The target is L-aspartate dehydrogenase from Thermotoga.

Target sequence: MTVLIIGMGNIGKKLVELGNFEKIYAYDRISKDIPGVVRLDEFQVPSDVSTVVECASPEAVKEYSLQILKNPVNYIIISTSAFADEVFRERFFSELKNSPARVFFPSGAIGGLDVLSSIKDFVKNVRIETIKPPKSLGLDLKGKTVVFEGSVEEASKLFPRNINVASTIGLIVGFEKVKVTIVADPAMDHNIHIVRISSAIGNYEFKIENIPSPENPKTSMLTVYSILRTLRNLESKIIFG

Starting minibinder sequence: SPENKNFGWEELDNAEDELGQAMIGYEHQYKQSNGKELGDVIKKWEAFLDKIENPDLRKAIAEKVEKFLKPLIKSS

Predicted starting complex, target first:
Amino acid sequence: MTVLIIGMGNIGKKLVELGNFEKIYAYDRISKDIPGVVRLDEFQVPSDVSTVVECASPEAVKEYSLQILKNPVNYIIISTSAFADEVFRERFFSELKNSPARVFFPSGAIGGLDVLSSIKDFVKNVRIETIKPPKSLGLDLKGKTVVFEGSVEEASKLFPRNINVASTIGLIVGFEKVKVTIVADPAMDHNIHIVRISSAIGNYEFKIENIPSPENPKTSMLTVYSILRTLRNLESKIIFG
Amino acid sequence: SPENKNFGWEELDNAEDELGQAMIGYEHQYKQSNGKELGDVIKKWEAFLDKIENPDLRKAIAEKVEKFLKPLIKSS
Repeated sequence: MTVLIIGMGNIGKKLVELGNFEKIYAYDRISKDIPGVVRLDEFQVPSDVSTVVECASPEAVKEYSLQILKNPVNYIIISTSAFADEVFRERFFSELKNSPARVFFPSGAIGGLDVLSSIKDFVKNVRIETIKPPKSLGLDLKGKTVVFEGSVEEASKLFPRNINVASTIGLIVGFEKVKVTIVADPAMDHNIHIVRISSAIGNYEFKIENIPSPENPKTSMLTVYSILRTLRNLESKIIFG
Repeated sequence: SPENKNFGWEELDNAEDELGQAMIGYEHQYKQSNGKELGDVIKKWEAFLDKIENPDLRKAIAEKVEKFLKPLIKSS
């Protein structure tokens, strides 16, 4: 598999290390010497690329996605907060209709997207609660406090890099069905995500408690492995849903 | 917009993750005070920006902070 990786941050570097690719092109905003990659000075999709992995930013998705869609590639997108912008979302999916590309949204830092995707037409609402230590928010609070509650679009305007999970769920069920809640809890020293699905088929709750990466505590290794799973599924004879 | 020659997406991603957390917290403080603590919120934003050592990264983040603050200043 020949891949283009957009974004050589911690996720991109882990993909180079763990992905076992035949050839790797990399694009980033600055020049970095990274063993085993062909660095691109200007953005392009080389003709021998079969798969494009975006692990950079919502801005990179907005900047490059429509050009990527002109190519017969598998396009894996992590920075899904870009799609909280309705105008961009409508343009992207309009272009996708006649595009030779295939688009993949990995589960990222959570689970339960298999359930959500299976029953999406029966979903009434999805509530996503993120529980954080108050100090991570620059707050000194005595008790558990709801510090944000709103739509995915409202959240994306305030903290676009922190709502990719919510945006991916919005892409599955519709953004209007998704509520984002952020809770500061002084008893917590790490982040917890709770995804609560209300539907005609059933009510489901997924509690996600990720262990921070030792190399970069802000990077979810679950996100890295979800990308790697998506890549393996492109060529696998056995696929789990 | 991004004159980003002195920093890559990793540096930007780390700074913007911290920015997102600060936006959540400082927005909460502003709303709970019904805007009365705007001066304290601005001081917190200045301190946040002062922690960013790379001048080009600081400028890029400051532009995002300005976009956040403009509606609050206009409504006060």

All complexes here are computed models, and the binding outcomes drawn from them are predictions rather than measurements.

## Round 1: Asn4 to Asp

Binder Asn4 lies in a loop and just grazes target Arg29. With Asp in its place, the binder is predicted to bind about as before, so the starting design remains the incumbent. Asp4 forms a salt bridge with that arginine, but an ion pair on a loop may gain little over leaving both charges in water.

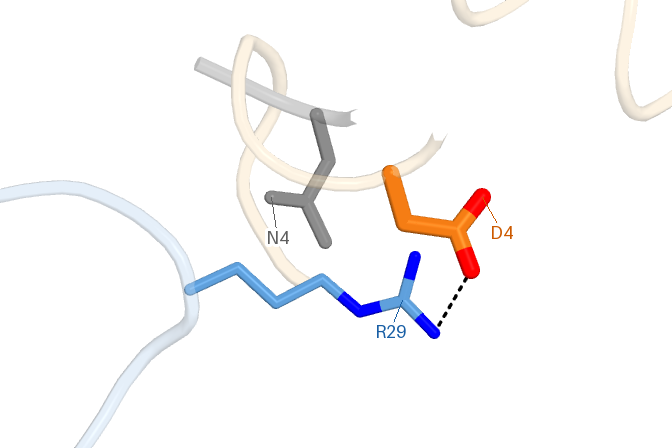
Asn4 to Asp beside target Arg29, with the old side chain gray, the new one orange and target residues blue. Throughout, dashed lines are the polar contacts of just the one model drawn; the description keeps to bonds found in a majority of the models.

## Round 2: Asp13 to Glu, Glu16 to Pro

Both acids sit in the binder's first helix and form salt bridges with target Arg161, while Glu16 also lies near the like charge of target Glu59. The binder with Glu13 and Pro16 is a weaker predicted hit than the incumbent and is dropped. The model cannot place it reliably. Proline removes a charge and a backbone hydrogen bond donor, making it the likelier culprit, though neither substitution is tested alone.

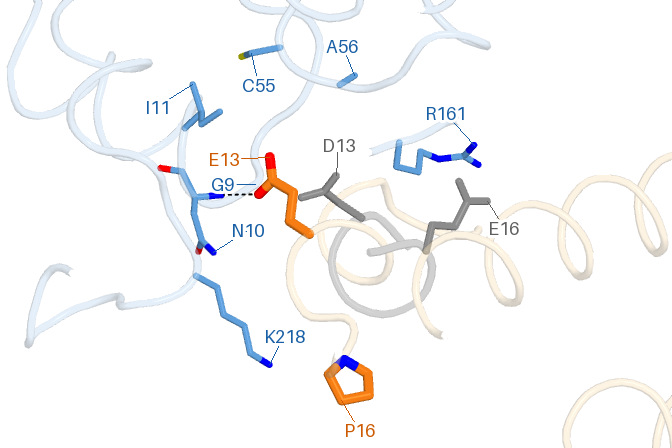
Asp13 to Glu and Glu16 to Pro, near target Asn10, Arg161 and Lys218.

## Round 3: Ile24 to Lys

Binder Ile24, in helix 1, nestles among target Leu137, Val147, Phe159 and Ile182. Lys is expected to leave the binder holding far less tightly, so Ile stays. No dependable bound arrangement emerges, probably because burying a charge in this hydrophobic patch is costly.

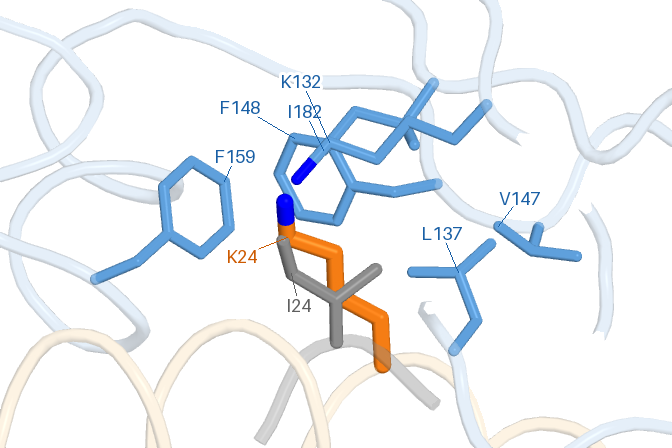
Ile24 to Lys amid target Leu137, Val147, Phe159 and Ile182.

## Round 4: Trp9 to Tyr, Ala22 to Phe

In helix 1, binder Trp9 contacts target Ile6, Gly7, Tyr27, Asp28, Arg29, Ala56, Ala60 and Tyr64, whereas binder Ala22 has no steady partner. According to the prediction, the double variant binds much like the incumbent, and it is not kept.

Tyr9 retains a backbone hydrogen bond to target Asp28 but covers less of the site, and Phe22 brushes target Leu137 and Gly138. Binder Asn4 and Phe7 gain backbone hydrogen bonds to target Arg29. The gains and losses may cancel.

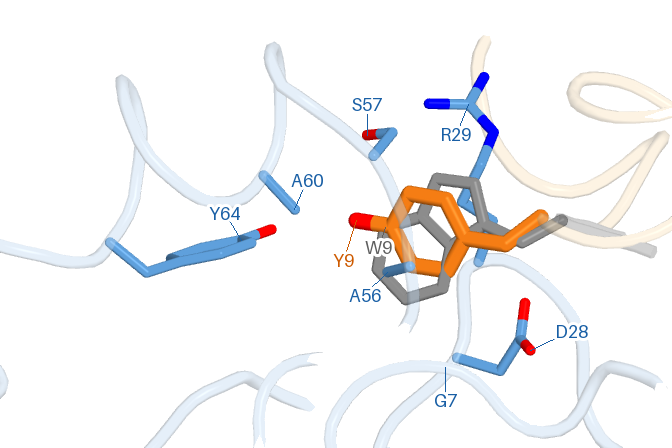
Trp9 to Tyr, with target Asp28, Arg29, Ala56, Ser57 and Ala60.

## Round 5: Ile24 to Gln

Binder Ile24, in the hydrophobic patch around target Leu137 and Phe159, now gives way to a neutral polar residue. With Gln, the predicted association deteriorates, and the incumbent stands. Again the binder has no reliable placement. The penalty is smaller than with Lys, consistent with an amide being easier to bury than a charge, yet still a poor match for this surface.

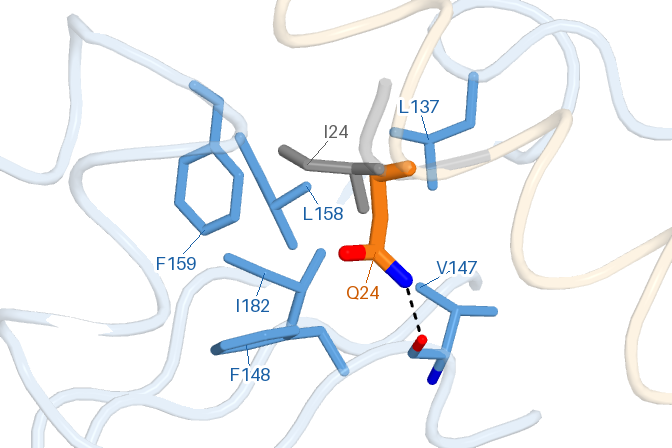
Ile24 to Gln among target Leu137, Val147, Phe159 and Ile182.

## Round 6: Ala22 to Leu

Binder Ala22 makes no lasting contact with the target. Give it Leu, and the binder is predicted to bind more readily, making this the new incumbent.

Leu22 only skims target Ser136, Leu137 and Gly138, but contacts appear elsewhere: binder Gln21 with target Lys132, binder Tyr26 with target Gly138, and binder Asp13 more snugly with target Arg161. The larger side chain may help by settling the helix against the target.

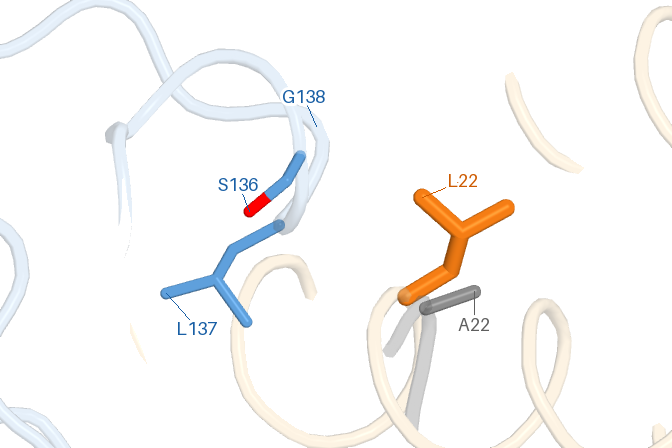
Ala22 to Leu next to target Ser136, Leu137 and Gly138.

## Round 7: Glu10 to Trp

In the incumbent's first helix, Glu10 rests against target Gly9 and hydrogen bonds to target Asn10. The binder with Trp is a weaker hit in the prediction, so Glu stays. Trp10 touches both target residues but lacks the hydrogen bond, suggesting that bulk cannot replace a polar partner here.

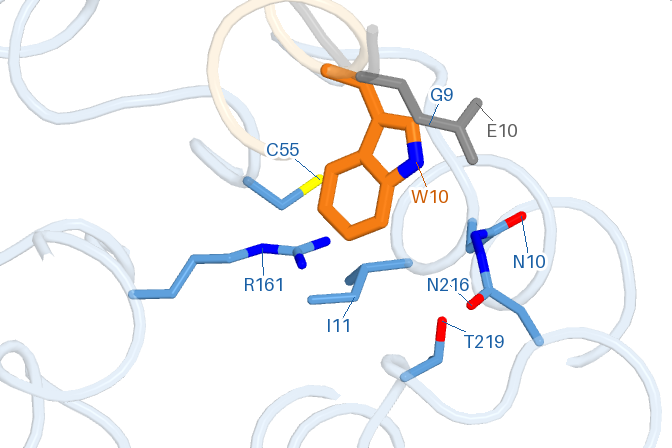
Glu10 to Trp beside target Gly9 and Asn10.

## Round 8: Trp9 to Ser

Binder Trp9 still spreads over target Ile6, Tyr27, Asp28, Arg29, Ala56, Ala60 and Tyr64. Ser leaves the binder binding far more tightly in the model, and it joins Leu22 in the incumbent.

Ser9 hydrogen bonds to target Asp28, and the binder shifts position. Its Phe7 moves from target Arg29 to Ile30, its Glu10 settles against target Asn10 and Lys13, and its Glu16 escapes the like charge of target Glu59, although its Asp13 loses close packing with target Arg161. A large ring at position 9, whether Trp or Tyr, may hold the binder in a less favorable orientation. A residue with many contacts is not necessarily helping.

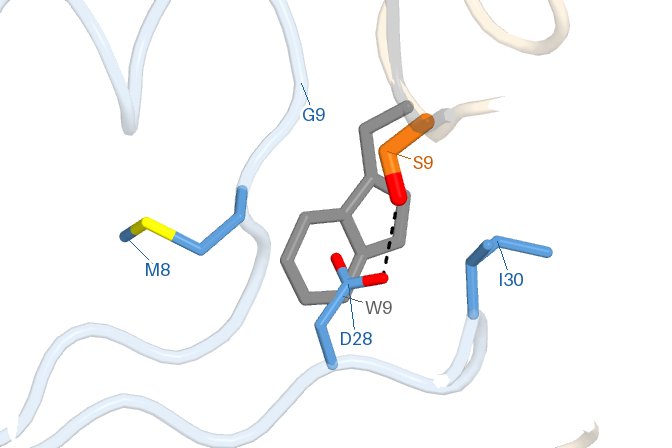
Trp9 to Ser near target Met8, Gly9, Asp28 and Ile30, with the old binder superimposed on the new pose.

## Round 9: Gly8 to Thr

Binder Gly8, in the loop before helix 1, lightly touches target Ile30 and Lys32. The prediction has the Thr variant binding about as well as the incumbent, so Gly stays. Thr8 grazes target Ile30 and Ser31, and binder Ser9 gains hydrogen bonds to Ser31. The contacts do not explain why these bonds bring no benefit.

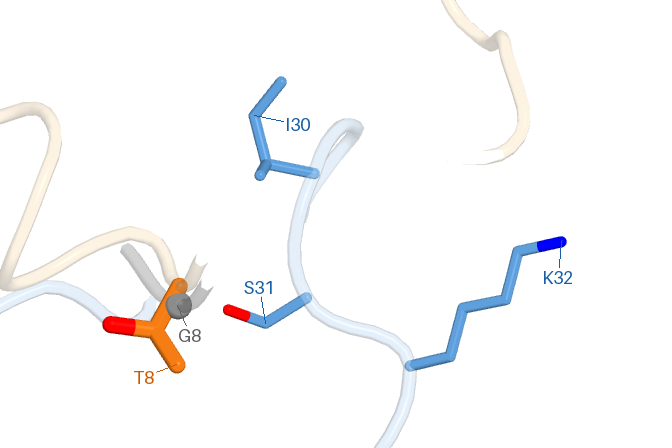
Gly8 to Thr alongside target Ile30, Ser31 and Lys32.

## Round 10: Ile24 to Tyr, Gln29 to Ile

Binder Ile24 now lies against target Leu137, Phe159 and Ile182, while binder Gln29, further along the helix, just reaches target Leu139. With both substitutions, the modelled association deteriorates sharply, and neither is kept. There is no trustworthy complex to inspect. Tyr may be too large or too polar for the patch, in line with the other results at position 24, but Ile29 could share the blame.

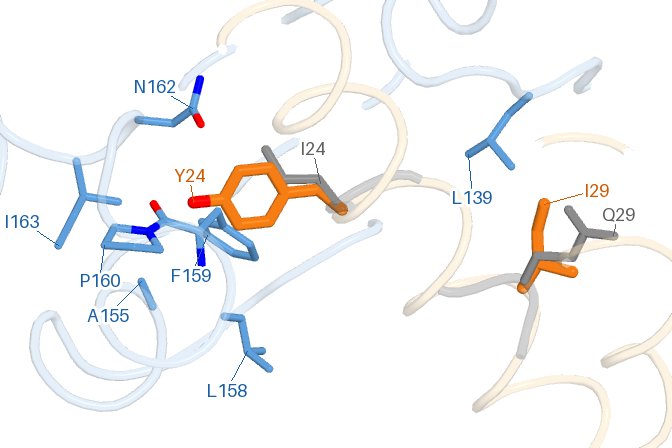
Ile24 to Tyr and Gln29 to Ile, with the variant superimposed on the earlier pose near target Leu139, Leu158, Phe159 and Asn162.

## Round 11: Glu27 to Gln, Gln29 to Ala

In helix 1, binder Glu27 leans on target Leu158, and binder Gln29 has its faint contact with target Leu139. Carrying Gln27 and Ala29, the binder is predicted to bind far less readily, so the incumbent stays.

Gln27 touches target Leu158 and Phe159, Ala29 has no steady partner, and binder His28 picks up target Leu139. At target Gly138, binder Tyr26 loses contact, and binder Lys44 trades its hydrogen bond to the backbone for simple packing. That disturbance may explain the loss, but it cannot be assigned to either substitution.

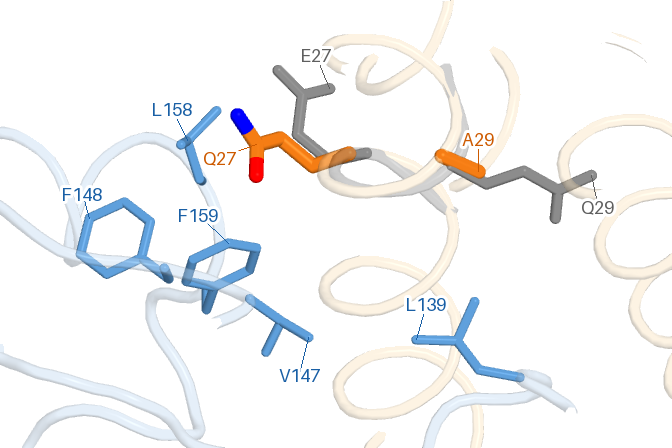
Glu27 to Gln and Gln29 to Ala, with target Leu139, Leu158 and Phe159.

## Round 12: His28 to Tyr

Binder His28, in helix 1, sits against Val147 on a target strand. The binder with Tyr is a comparable predicted hit to the incumbent and does not replace it. Tyr28 keeps that contact and extends to target Thr145, apparently too small an addition to matter alone.

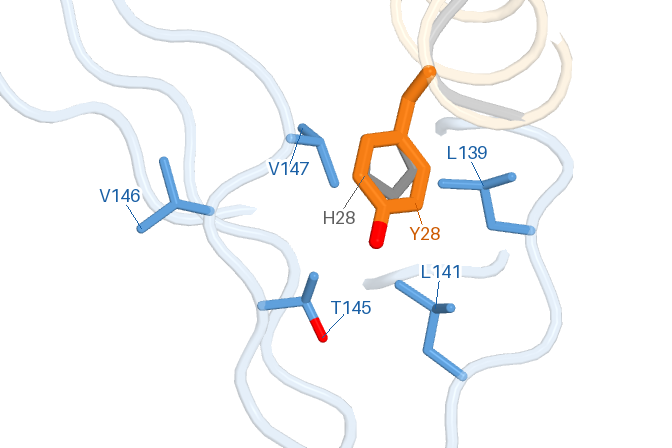
His28 to Tyr by target Leu139, Thr145 and Val147.

## Round 13: Asn4 to His, Lys44 to Tyr

Binder Asn4 now has no steady contact, while Lys44, in binder helix 2, hydrogen bonds to the backbone of target Gly138. The pair of substitutions is expected to leave the binder binding far less tightly, and both are discarded.

His4 only brushes target Ile30. Tyr44 grazes target Gly138 without the hydrogen bond, and binder Tyr26 loses its contact there too. The resemblance to round 11 suggests that the hold on this target loop matters, although an effect of His4 is not excluded.

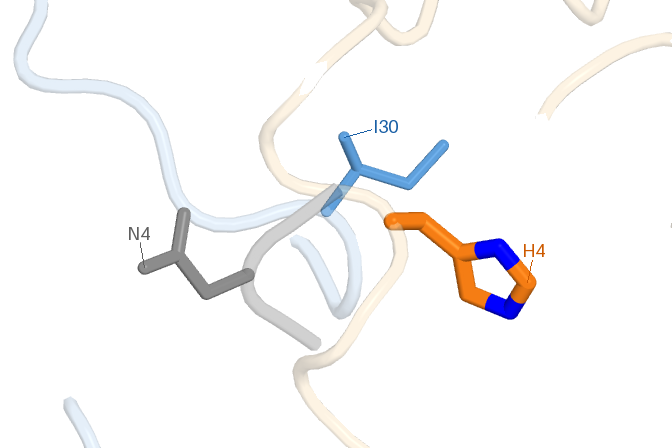
Asn4 to His near target Ile30, with the old binder superimposed on the new pose.

## Round 14: Gln21 to Asp

Binder Gln21, in helix 1, hydrogen bonds to target Lys132 and touches target Ser136. According to the prediction, the Asp variant binds much as the incumbent does, so Gln stays. Asp21 forms a salt bridge with the lysine, contacts target Leu137 and hydrogen bonds to target Asn162. The cost of stripping water from a carboxylate may offset these interactions.

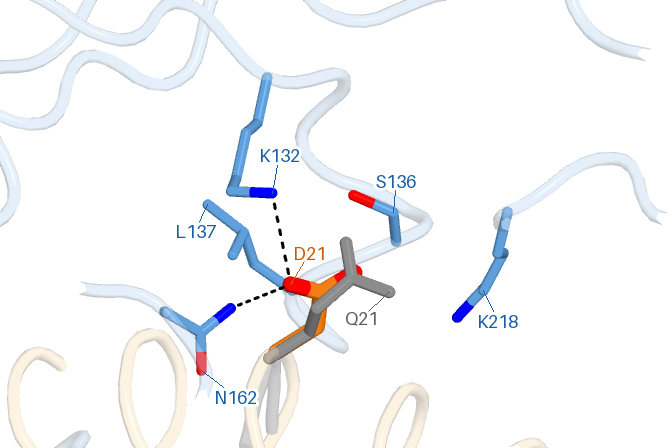
Gln21 to Asp among target Lys132, Ser136, Leu137 and Asn162.

## Round 15: Pro2 to Ser

Pro2, in the binder's opening loop, rests on target Tyr27 and Arg29. With Ser, the computed association seems to hold, and the incumbent is unchanged. Ser2 makes only glancing contacts with target Arg29, Ser31, Arg39 and Asp41, so the proline's packing probably contributes little.

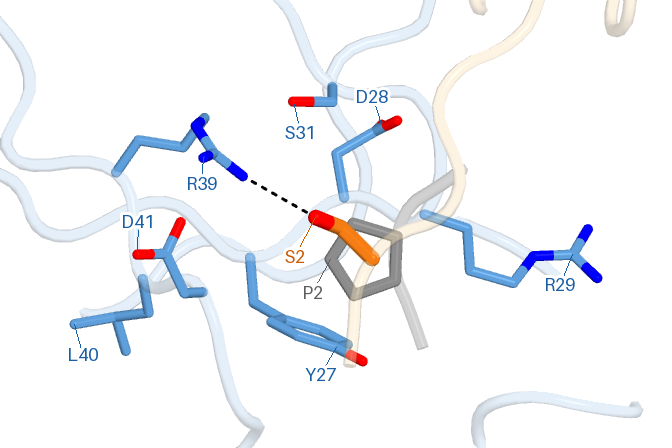
Pro2 to Ser near target Tyr27, Arg29, Ser31, Arg39 and Asp41.

## Round 16: Phe7 to Glu

Binder Phe7, in the same loop, lies against target Ile30. With Glu there, the binder is predicted to bind about as before, and Phe is retained. Glu7 finds no steady partner, but binder Ser9 and Asp17 gain hydrogen bonds to target Ser31 and Asn162 respectively, and binder Met23 meets target Leu158. Either these compensate or the ring adds little.

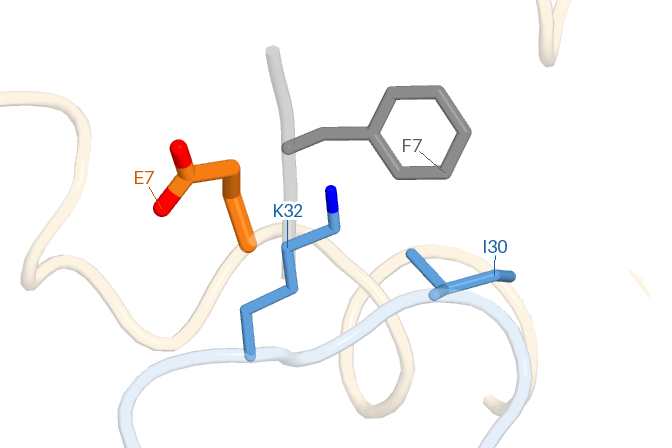
Phe7 to Glu beside target Ile30 and Lys32.

## Round 17: Glu27 to Tyr, His28 to Tyr

Binder Glu27 contacts target Leu158, and binder His28 contacts target Val147. Two tyrosines are expected to leave the binder binding more tightly, and both are carried forward.

Binder Tyr27 covers target Leu158 and Phe159, while binder Tyr28 spans target Leu139, Thr145 and Val147. Since Tyr28 alone makes little difference in round 12, the gain depends on Tyr27, by itself or with its neighbor. An aromatic ring plausibly suits this nonpolar surface better than Glu or Gln does.

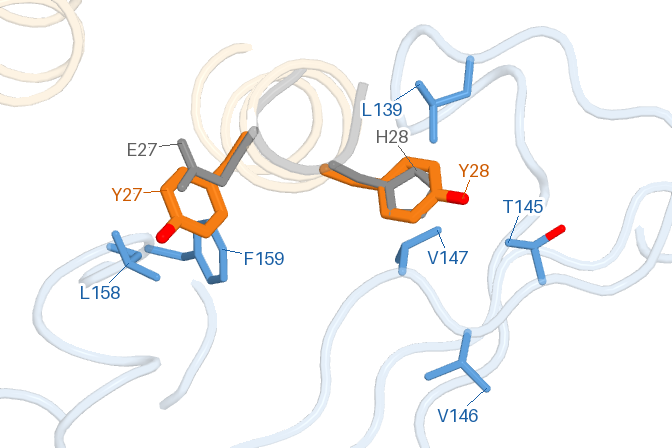
Glu27 to Tyr and His28 to Tyr, with target Leu139, Thr145, Val147, Leu158 and Phe159.

## The best design and what the target favors

The best design carries Trp9 to Ser, Ala22 to Leu, Glu27 to Tyr and His28 to Tyr. It is predicted to bind far better than the start, and its interface is modelled with confidence.

Final sequence: SPENKNFGSEELDNAEDELGQLMIGYYYQYKQSNGKELGDVIKKWEAFLDKIENPDLRKAIAEKVEKFLKPLIKSS

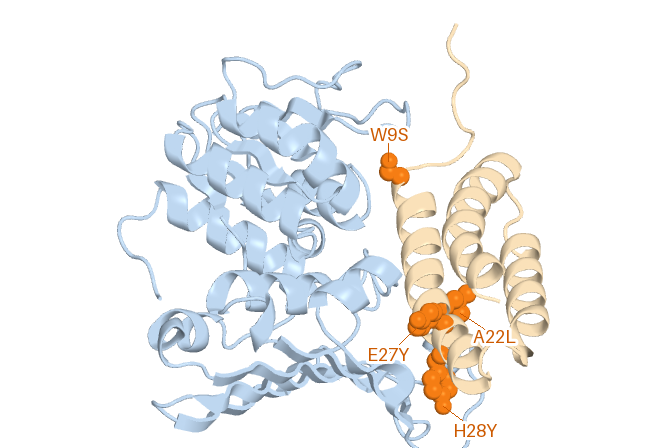
The whole final complex, with the target pale blue, the binder pale orange and side chains that differ from the start as orange spheres.

The predictions favor an interface carried mainly by binder helix 1. Its early part does best with a small polar Ser9 facing target Asp28, and with Glu10 against target Asn10 and Lys13. Binder Glu16 pairs with target Arg161, and either Gln or Asp at position 21 can partner target Lys132.

Further along, the preference turns nonpolar: Leu22 at the edge, Ile24 against target Leu137, Phe159 and Ile182, and tyrosines at 27 and 28 over target Leu158 and Val147. The contacts of binder Tyr26 and Lys44 with target Gly138 also look worth preserving, whereas single substitutions in the opening loop change little.

The predictions argue against a charged or polar residue at binder position 24 and against Trp at 9 or 10. More tentatively, since the evidence comes from paired substitutions, they disfavor proline within helix 1 and replacing Gln29 or Lys44.